Substitutions in a minibinder against a cyanobacterial Rieske domain

Target, a Rieske 2Fe-2S domain-containing protein from Cyanophyceae: MALAEDGKQIEANALLATAKPGIPILVKGLPDRSVDYLIIQDGPQIAEYAISPICTHLGCTVEWDLEKNHFICPCHGSQYDSQGRVVRGPAKRSLPLITVVVKQNPIRLVDRKPAVDPR

Starting binder, 94 residues: VTPRFEFRGDLLRISFDPREEPEFPSERERRERRRIARRLQRADPLLRDAIAYPFFGPRGARALARALRRRGYRARAFPDSRGKFSLEIRARRR

Co-folded model of the target and the binder:
Amino acid sequence: MALAEDGKQIEANALLATAKPGIPILVKGLPDRSVDYLIIQDGPQIAEYAISPICTHLGCTVEWDLEKNHFICPCHGSQYDSQGRVVRGPAKRSLPLITVVVKQNPIRLVDRKPAVDPR
Amino acid sequence: VTPRFEFRGDLLRISFDPREEPEFPSERERRERRRIARRLQRADPLLRDAIAYPFFGPRGARALARALRRRGYRARAFPDSRGKFSLEIRARRR
Repeated sequence: MALAEDGKQIEANALLATAKPGIPILVKGLPDRSVDYLIIQDGPQIAEYAISPICTHLGCTVEWDLEKNHFICPCHGSQYDSQGRVVRGPAKRSLPLITVVVKQNPIRLVDRKPAVDPR
Repeated sequence: VTPRFEFRGDLLRISFDPREEPEFPSERERRERRRIARRLQRADPLLRDAIAYPFFGPRGARALARALRRRGYRARAFPDSRGKFSLEIRARRR
């Protein structure tokens, strides 16, 4: 199940009551205790994917930059848009996606890429 | 600011002033840094890419040190006694 950084379960309805579309939210919930970025789409609705923060250049963790509306890697400055598509090197590939199951409360992360890449 | 690259035996030290904005290197600078990387560890494109581009401040240098350690390098990042910030990388042991 998906967890906030403080370890509390994420209930979809409660999250959507306060979420702002376009601002990624860092969550846990995979067995390896990694974090991923949950995406809130217009509607508002929780996207059925999350974005892995692992830079495709050297594996540093990217961070969301509010001013640029990009994920920015602190190691070499690679940038990715709000959907995780690479927009500035040295990285050459988009951030990996993680499946989010949203029909349940709490929502769940599954360590599997979506069957269809929605980007 | 342009980082300084120094070898001390099998150790590469990259130092910079943490108070100044990093600059993207020119193509000439990137070629030179790739040569430096090959001197430290031949035939490792990961190291070559890691040091050909700037890292952004002390936080970036620490993150890079951690990524390099995950890939088998001995690397550490620290503020030094001269008021600069350093990233040190040793060749991988065989």

The site consisted mainly of target loop residues H57 to T61, P74 to H76 and P90, with E63, I72, C73 and G77 on strands. The binder faced it with its second and third helices and the loop between them. All structures and outcomes here were computed, and none was measured at the bench. Each round modified the template, meaning the best design up to then, and was compared with it.

1. D49->T replaced an aspartate in the binder's second helix that lay against target H57. The calculation disfavored it, and no reliable binding pose emerged. Threonine may have lacked the charge or reach to partner the histidine.

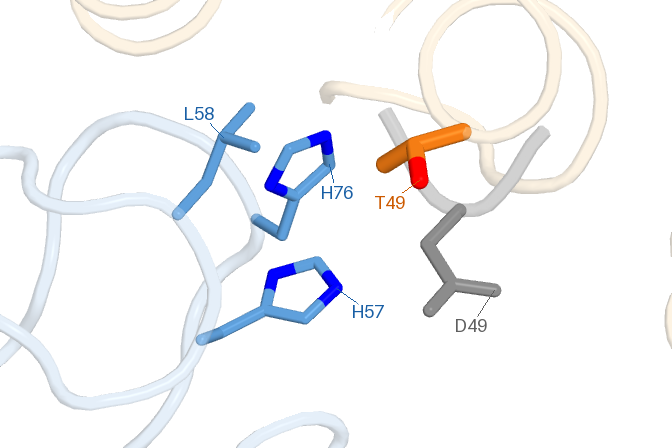
D49->T overlaid on the template's pose near target H57, L58 and H76, with the old side chain gray, the new one orange and target residues blue. Throughout, dashed lines are the polar contacts of just the one model drawn; only those that persist from model to model count as bonds in the text.

2. D49->N + A67->I changed the same H57 contact and a third-helix alanine that grazed target L58 and C60. The pair was disfavored and could not be placed with confidence. Either the lost charge or the added bulk could have been responsible.

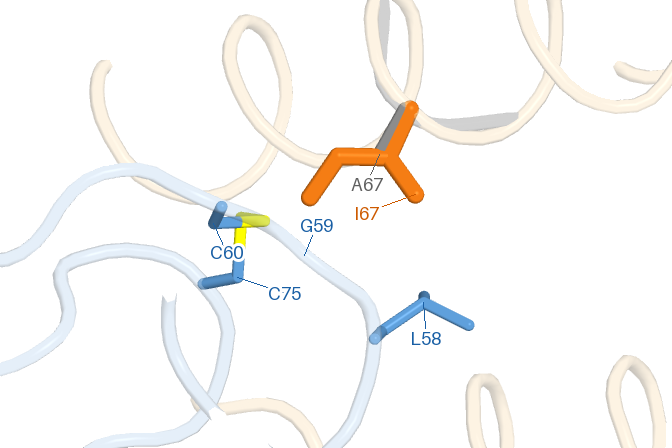
A67->I overlaid on the template's pose, with target L58, G59, C60 and C75.

3. F56->R exchanged a binder loop phenylalanine resting on target H76 and G77. The calculation strongly favored it, and it became the template. Arginine kept those contacts, reached target P74 and formed a backbone-to-backbone hydrogen bond with C75. Its long, flexible side chain probably fitted this backbone-rich surface better than a rigid ring.

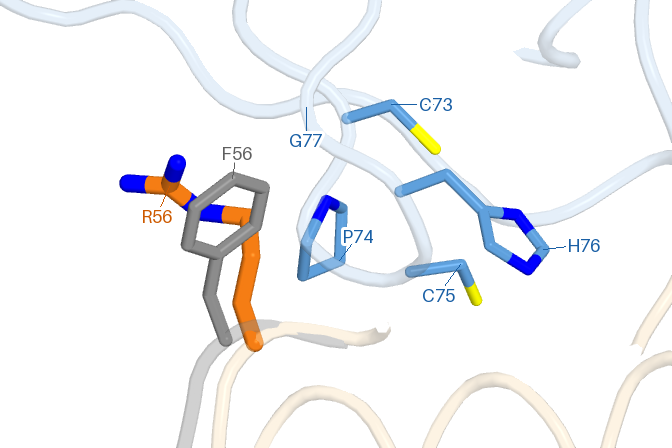
F56->R beside target C73 to G77.

4. A50->L enlarged a second-helix residue whose backbone hydrogen-bonded to target H76. This was strongly disfavored, leaving no dependable pose. So close a backbone approach may have left little room for leucine.

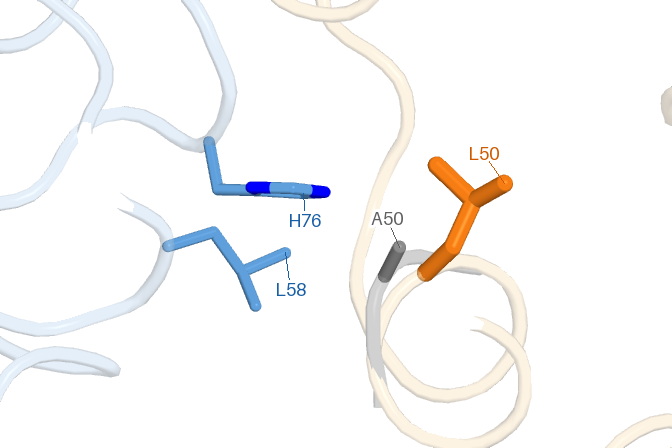
A50->L with target L58 and H76.

5. I36->R + Y53->R altered a first-helix residue with no consistent target contact and a loop tyrosine lying against target H57, H76 and P90. The calculation disfavored the pair by a wide margin, and the binder's placement was uncertain. Losing the aromatic contact or disturbing the binder's own fold could have contributed.

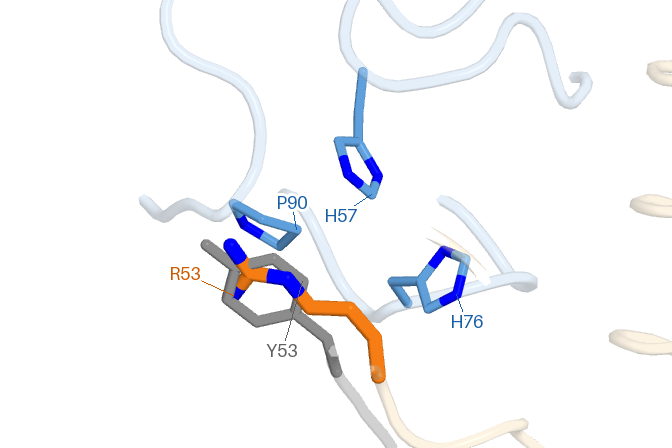
Y53->R with target H57, H76 and P90.

6. D49->L + F55->A replaced the aspartate, by now hydrogen-bonded to target H57, and a loop phenylalanine that brushed target C75 and H76. The variant was heavily disfavored and yielded no trustworthy pose. Leucine's side chain could not supply that hydrogen bond, although F55->A may also have done harm.

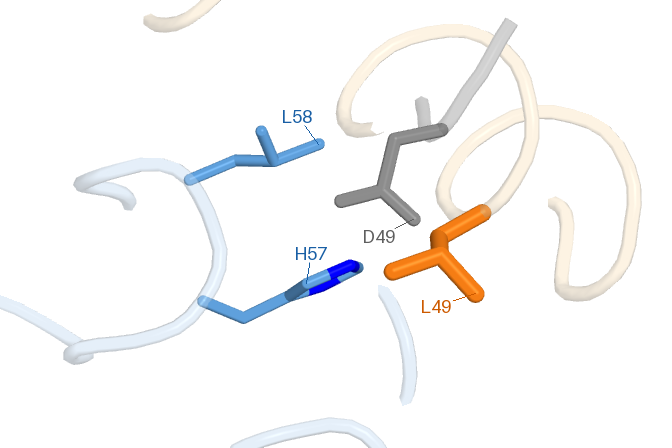
D49->L overlaid on the template's pose, with target H57 and L58.

7. L64->M changed a third-helix leucine nestled against target C75 and H76. The calculation strongly disfavored it and settled on no convincing pose. Both residues are hydrophobic, so leucine's branched shape probably mattered.

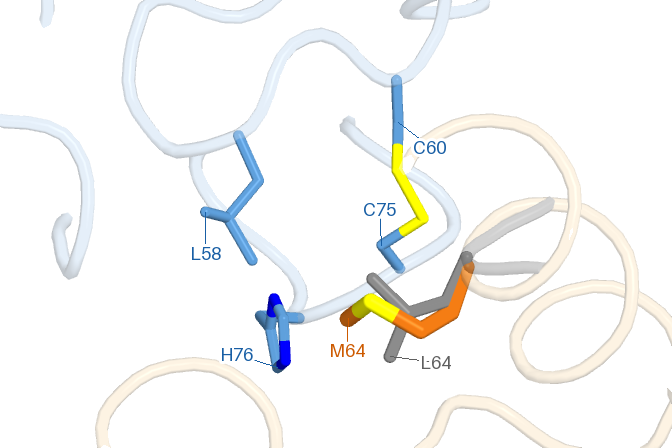
L64->M with target L58, C60, C75 and H76.

8. F55->L trimmed the loop residue that lightly touched target C75 and H76. It was favored and entered the template. L55 had no persistent target contact, and binder R56 lost its backbone hydrogen bond with target C75. The contacts did not explain the gain.

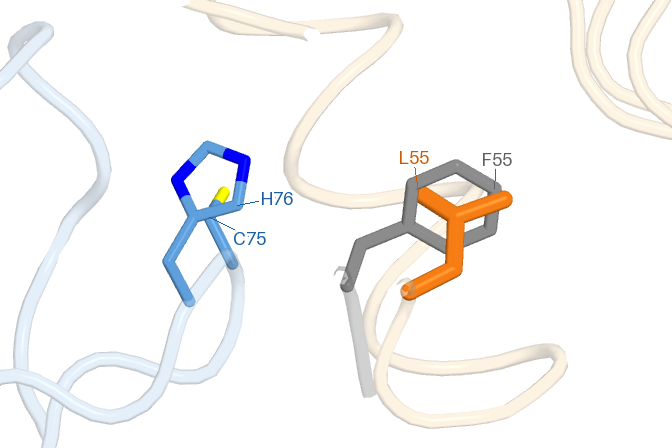
F55->L near target C75 and H76.

9. L64->M was tried on the updated template, where the leucine still met target C75 and H76. Again it was strongly disfavored. Methionine kept C75 but touched L58 in place of H76, suggesting that an unbranched chain filled this space differently.

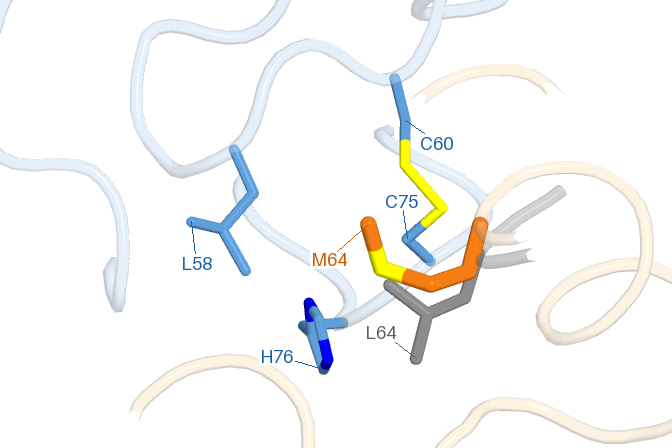
L64->M among target L58, C60, C75 and H76.

10. P18->A + R56->P changed a loop proline with no regular target contact and the arginine lying along target H76 and G77. The calculation came out heavily against the pair, with no well-defined pose. Proline at 56 would shorten the side chain and constrain the loop, a plausible cause that could not be separated from P18->A.

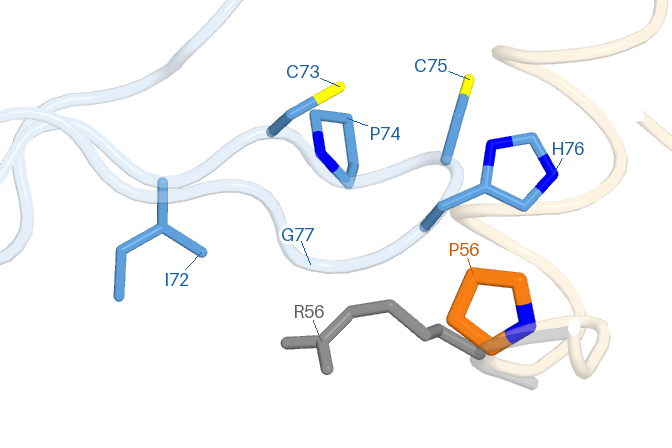
R56->P beside target I72 to G77.

11. A50->T + R59->F altered the alanine whose backbone bonded to target H76 and a third-helix arginine in a salt bridge with target E63. This was strongly disfavored, and no reliable complex was predicted. Phenylalanine could not pair with the glutamate, and threonine may have crowded position 50.

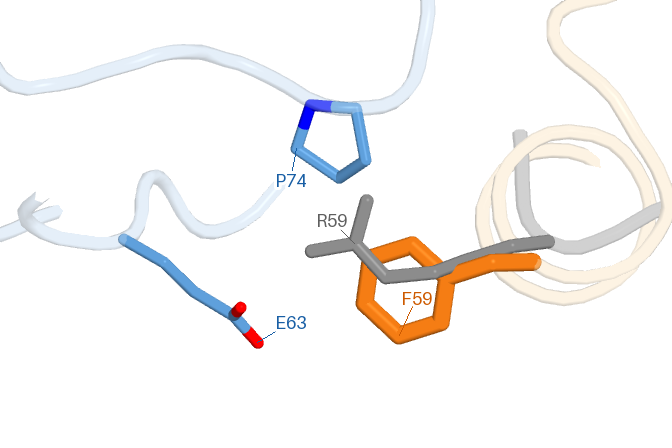
R59->F with target E63 and P74.

12. A50->L revisited, now with L55 present, the residue whose backbone bonded to target H76. The calculation strongly disfavored it. The hydrogen bond survived and leucine reached target L58, but binder R71 stopped resting against L58. The extra bulk may have shifted the neighboring contacts.

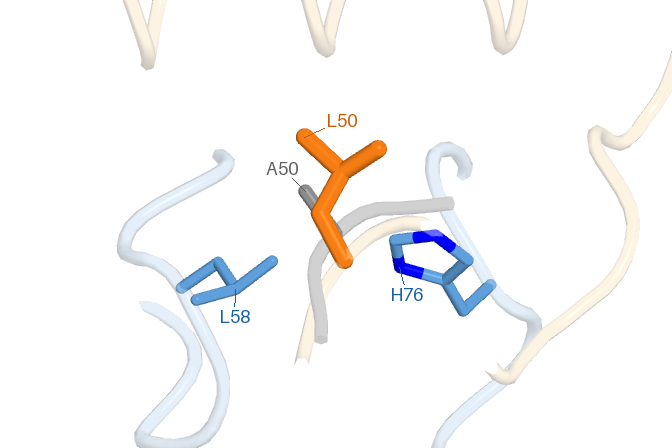
A50->L next to target L58 and H76.

13. Y53->R, on its own, replaced the tyrosine touching target H57, H76 and P90. It was disfavored. Arginine retained H76 and P90 but lost H57, so the ring probably covered this patch more fully in this template.

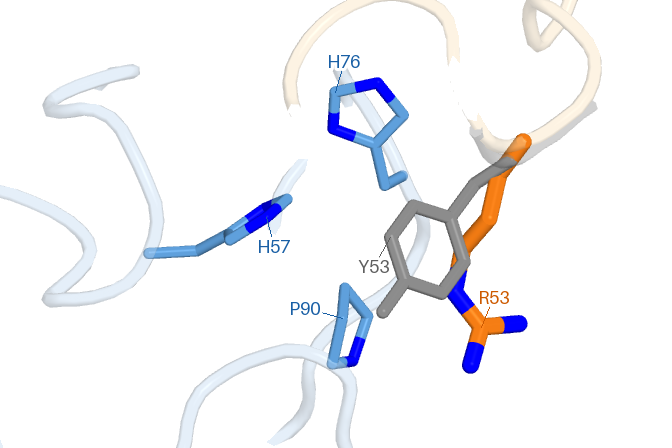
Y53->R facing target H57, H76 and P90.

14. R56->K kept the positive charge of the loop residue that lay on target H76 and G77. The calculation disfavored it. Lysine touched the same residues, so the contacts offered no explanation, though arginine's broad, flat guanidinium group may have fitted better.

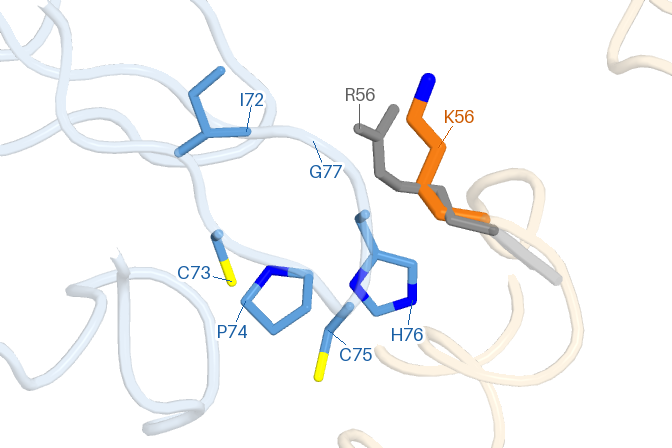
R56->K alongside target I72 to G77.

15. D49->H replaced the aspartate that both touched and hydrogen-bonded to target H57. It was disfavored by a large margin. The new histidine lay against target L58 and no longer engaged H57. Together with the earlier variants at 49, this suggested that H57 was best matched by a short carboxylate.

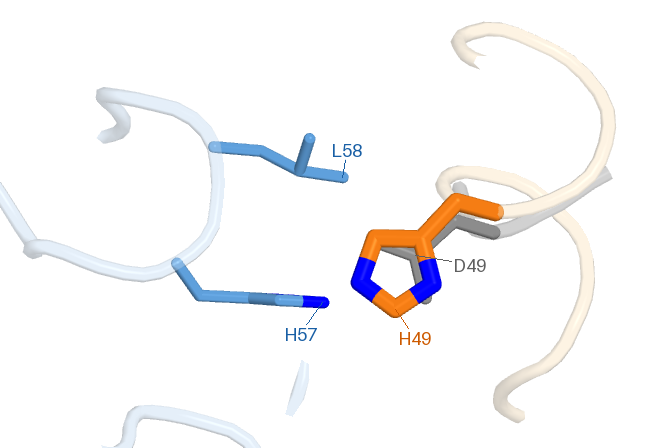
D49->H with target H57 and L58.

16. R56->S shortened the side chain covering target H76 and G77. The calculation strongly disfavored the change. Serine only skimmed target P74 and C75. Its larger penalty compared with lysine suggested that reach mattered here, perhaps along with charge.

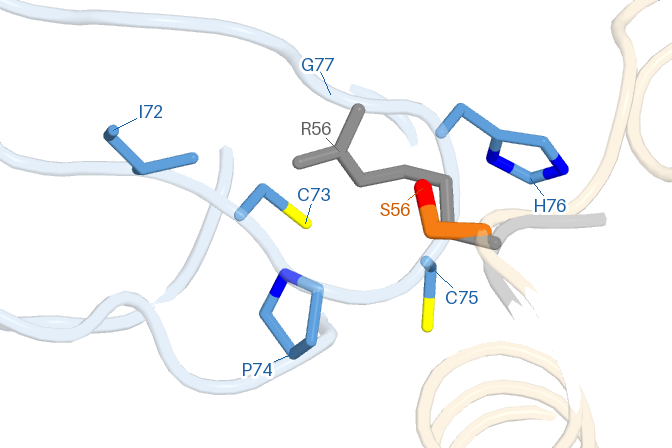
R56->S near target I72 to G77.

17. L46->Y + Y53->R changed a second-helix leucine resting on target L58 and the tyrosine against target H57, H76 and P90. The pair was favored and became the template. Y46 stayed against L58 and added a hydrogen bond to its backbone, while R53 touched H76 and P90. Binder D49 gained contact with L58, and binder R71 lost both its contact and its hydrogen bond with that residue. Since Y53->R alone had been disfavored on the same template, the gain probably came from Y46, which offered both a nonpolar ring and a hydroxyl. L46->Y was never tried alone, so the two may have acted together.

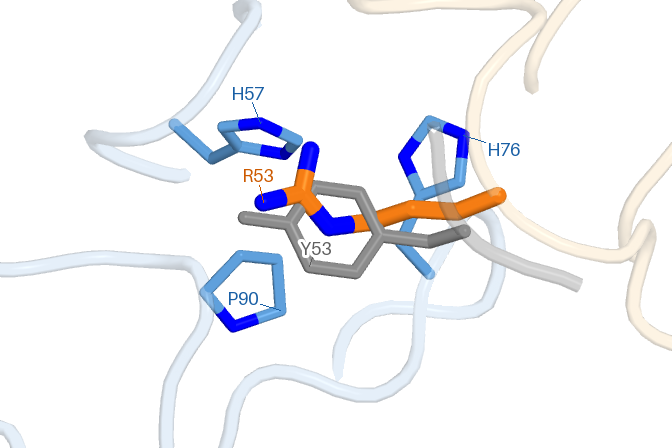
Y53->R with target H57, H76 and P90.

The best design overall came from round 17 and carried L46->Y + Y53->R + F55->L + F56->R. The calculation strongly favored it over the starting binder and modelled its interface with confidence.

Final binder: VTPRFEFRGDLLRISFDPREEPEFPSERERRERRRIARRLQRADPYLRDAIARPLRGPRGARALARALRRRGYRARAFPDSRGKFSLEIRARRR

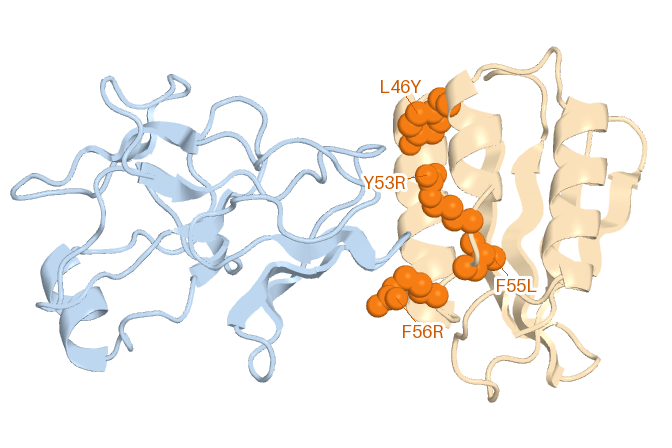
The whole final complex, with the target pale blue, the binder pale orange and side chains that differ from the start as orange spheres.

The predictions favored a binder that fitted closely against the target's H57 and H76 loops. On the second helix, this meant a tyrosine at 46 to meet target L58 and its backbone, an aspartate at 49 to hydrogen-bond with H57, and a small alanine at 50 with its backbone bonded to H76. In the binder's loop, arginine at 56 did best along target C75 to G77, and leucine was preferred to phenylalanine at 55. Position 53 covered target H76 and P90, where arginine was favored only in company with Y46.

On the third helix, the predictions favored a branched leucine at 64 against target C75 and H76. The final model also had binder R59 paired with target E63, A63 against P74, A67 against C60 and R70 hydrogen-bonded to the G59 backbone, though none of these was varied alone. The changes to avoid, on these predictions, were replacing the carboxylate at 49, adding bulk at 50, shortening the side chain at 56 and putting methionine at 64.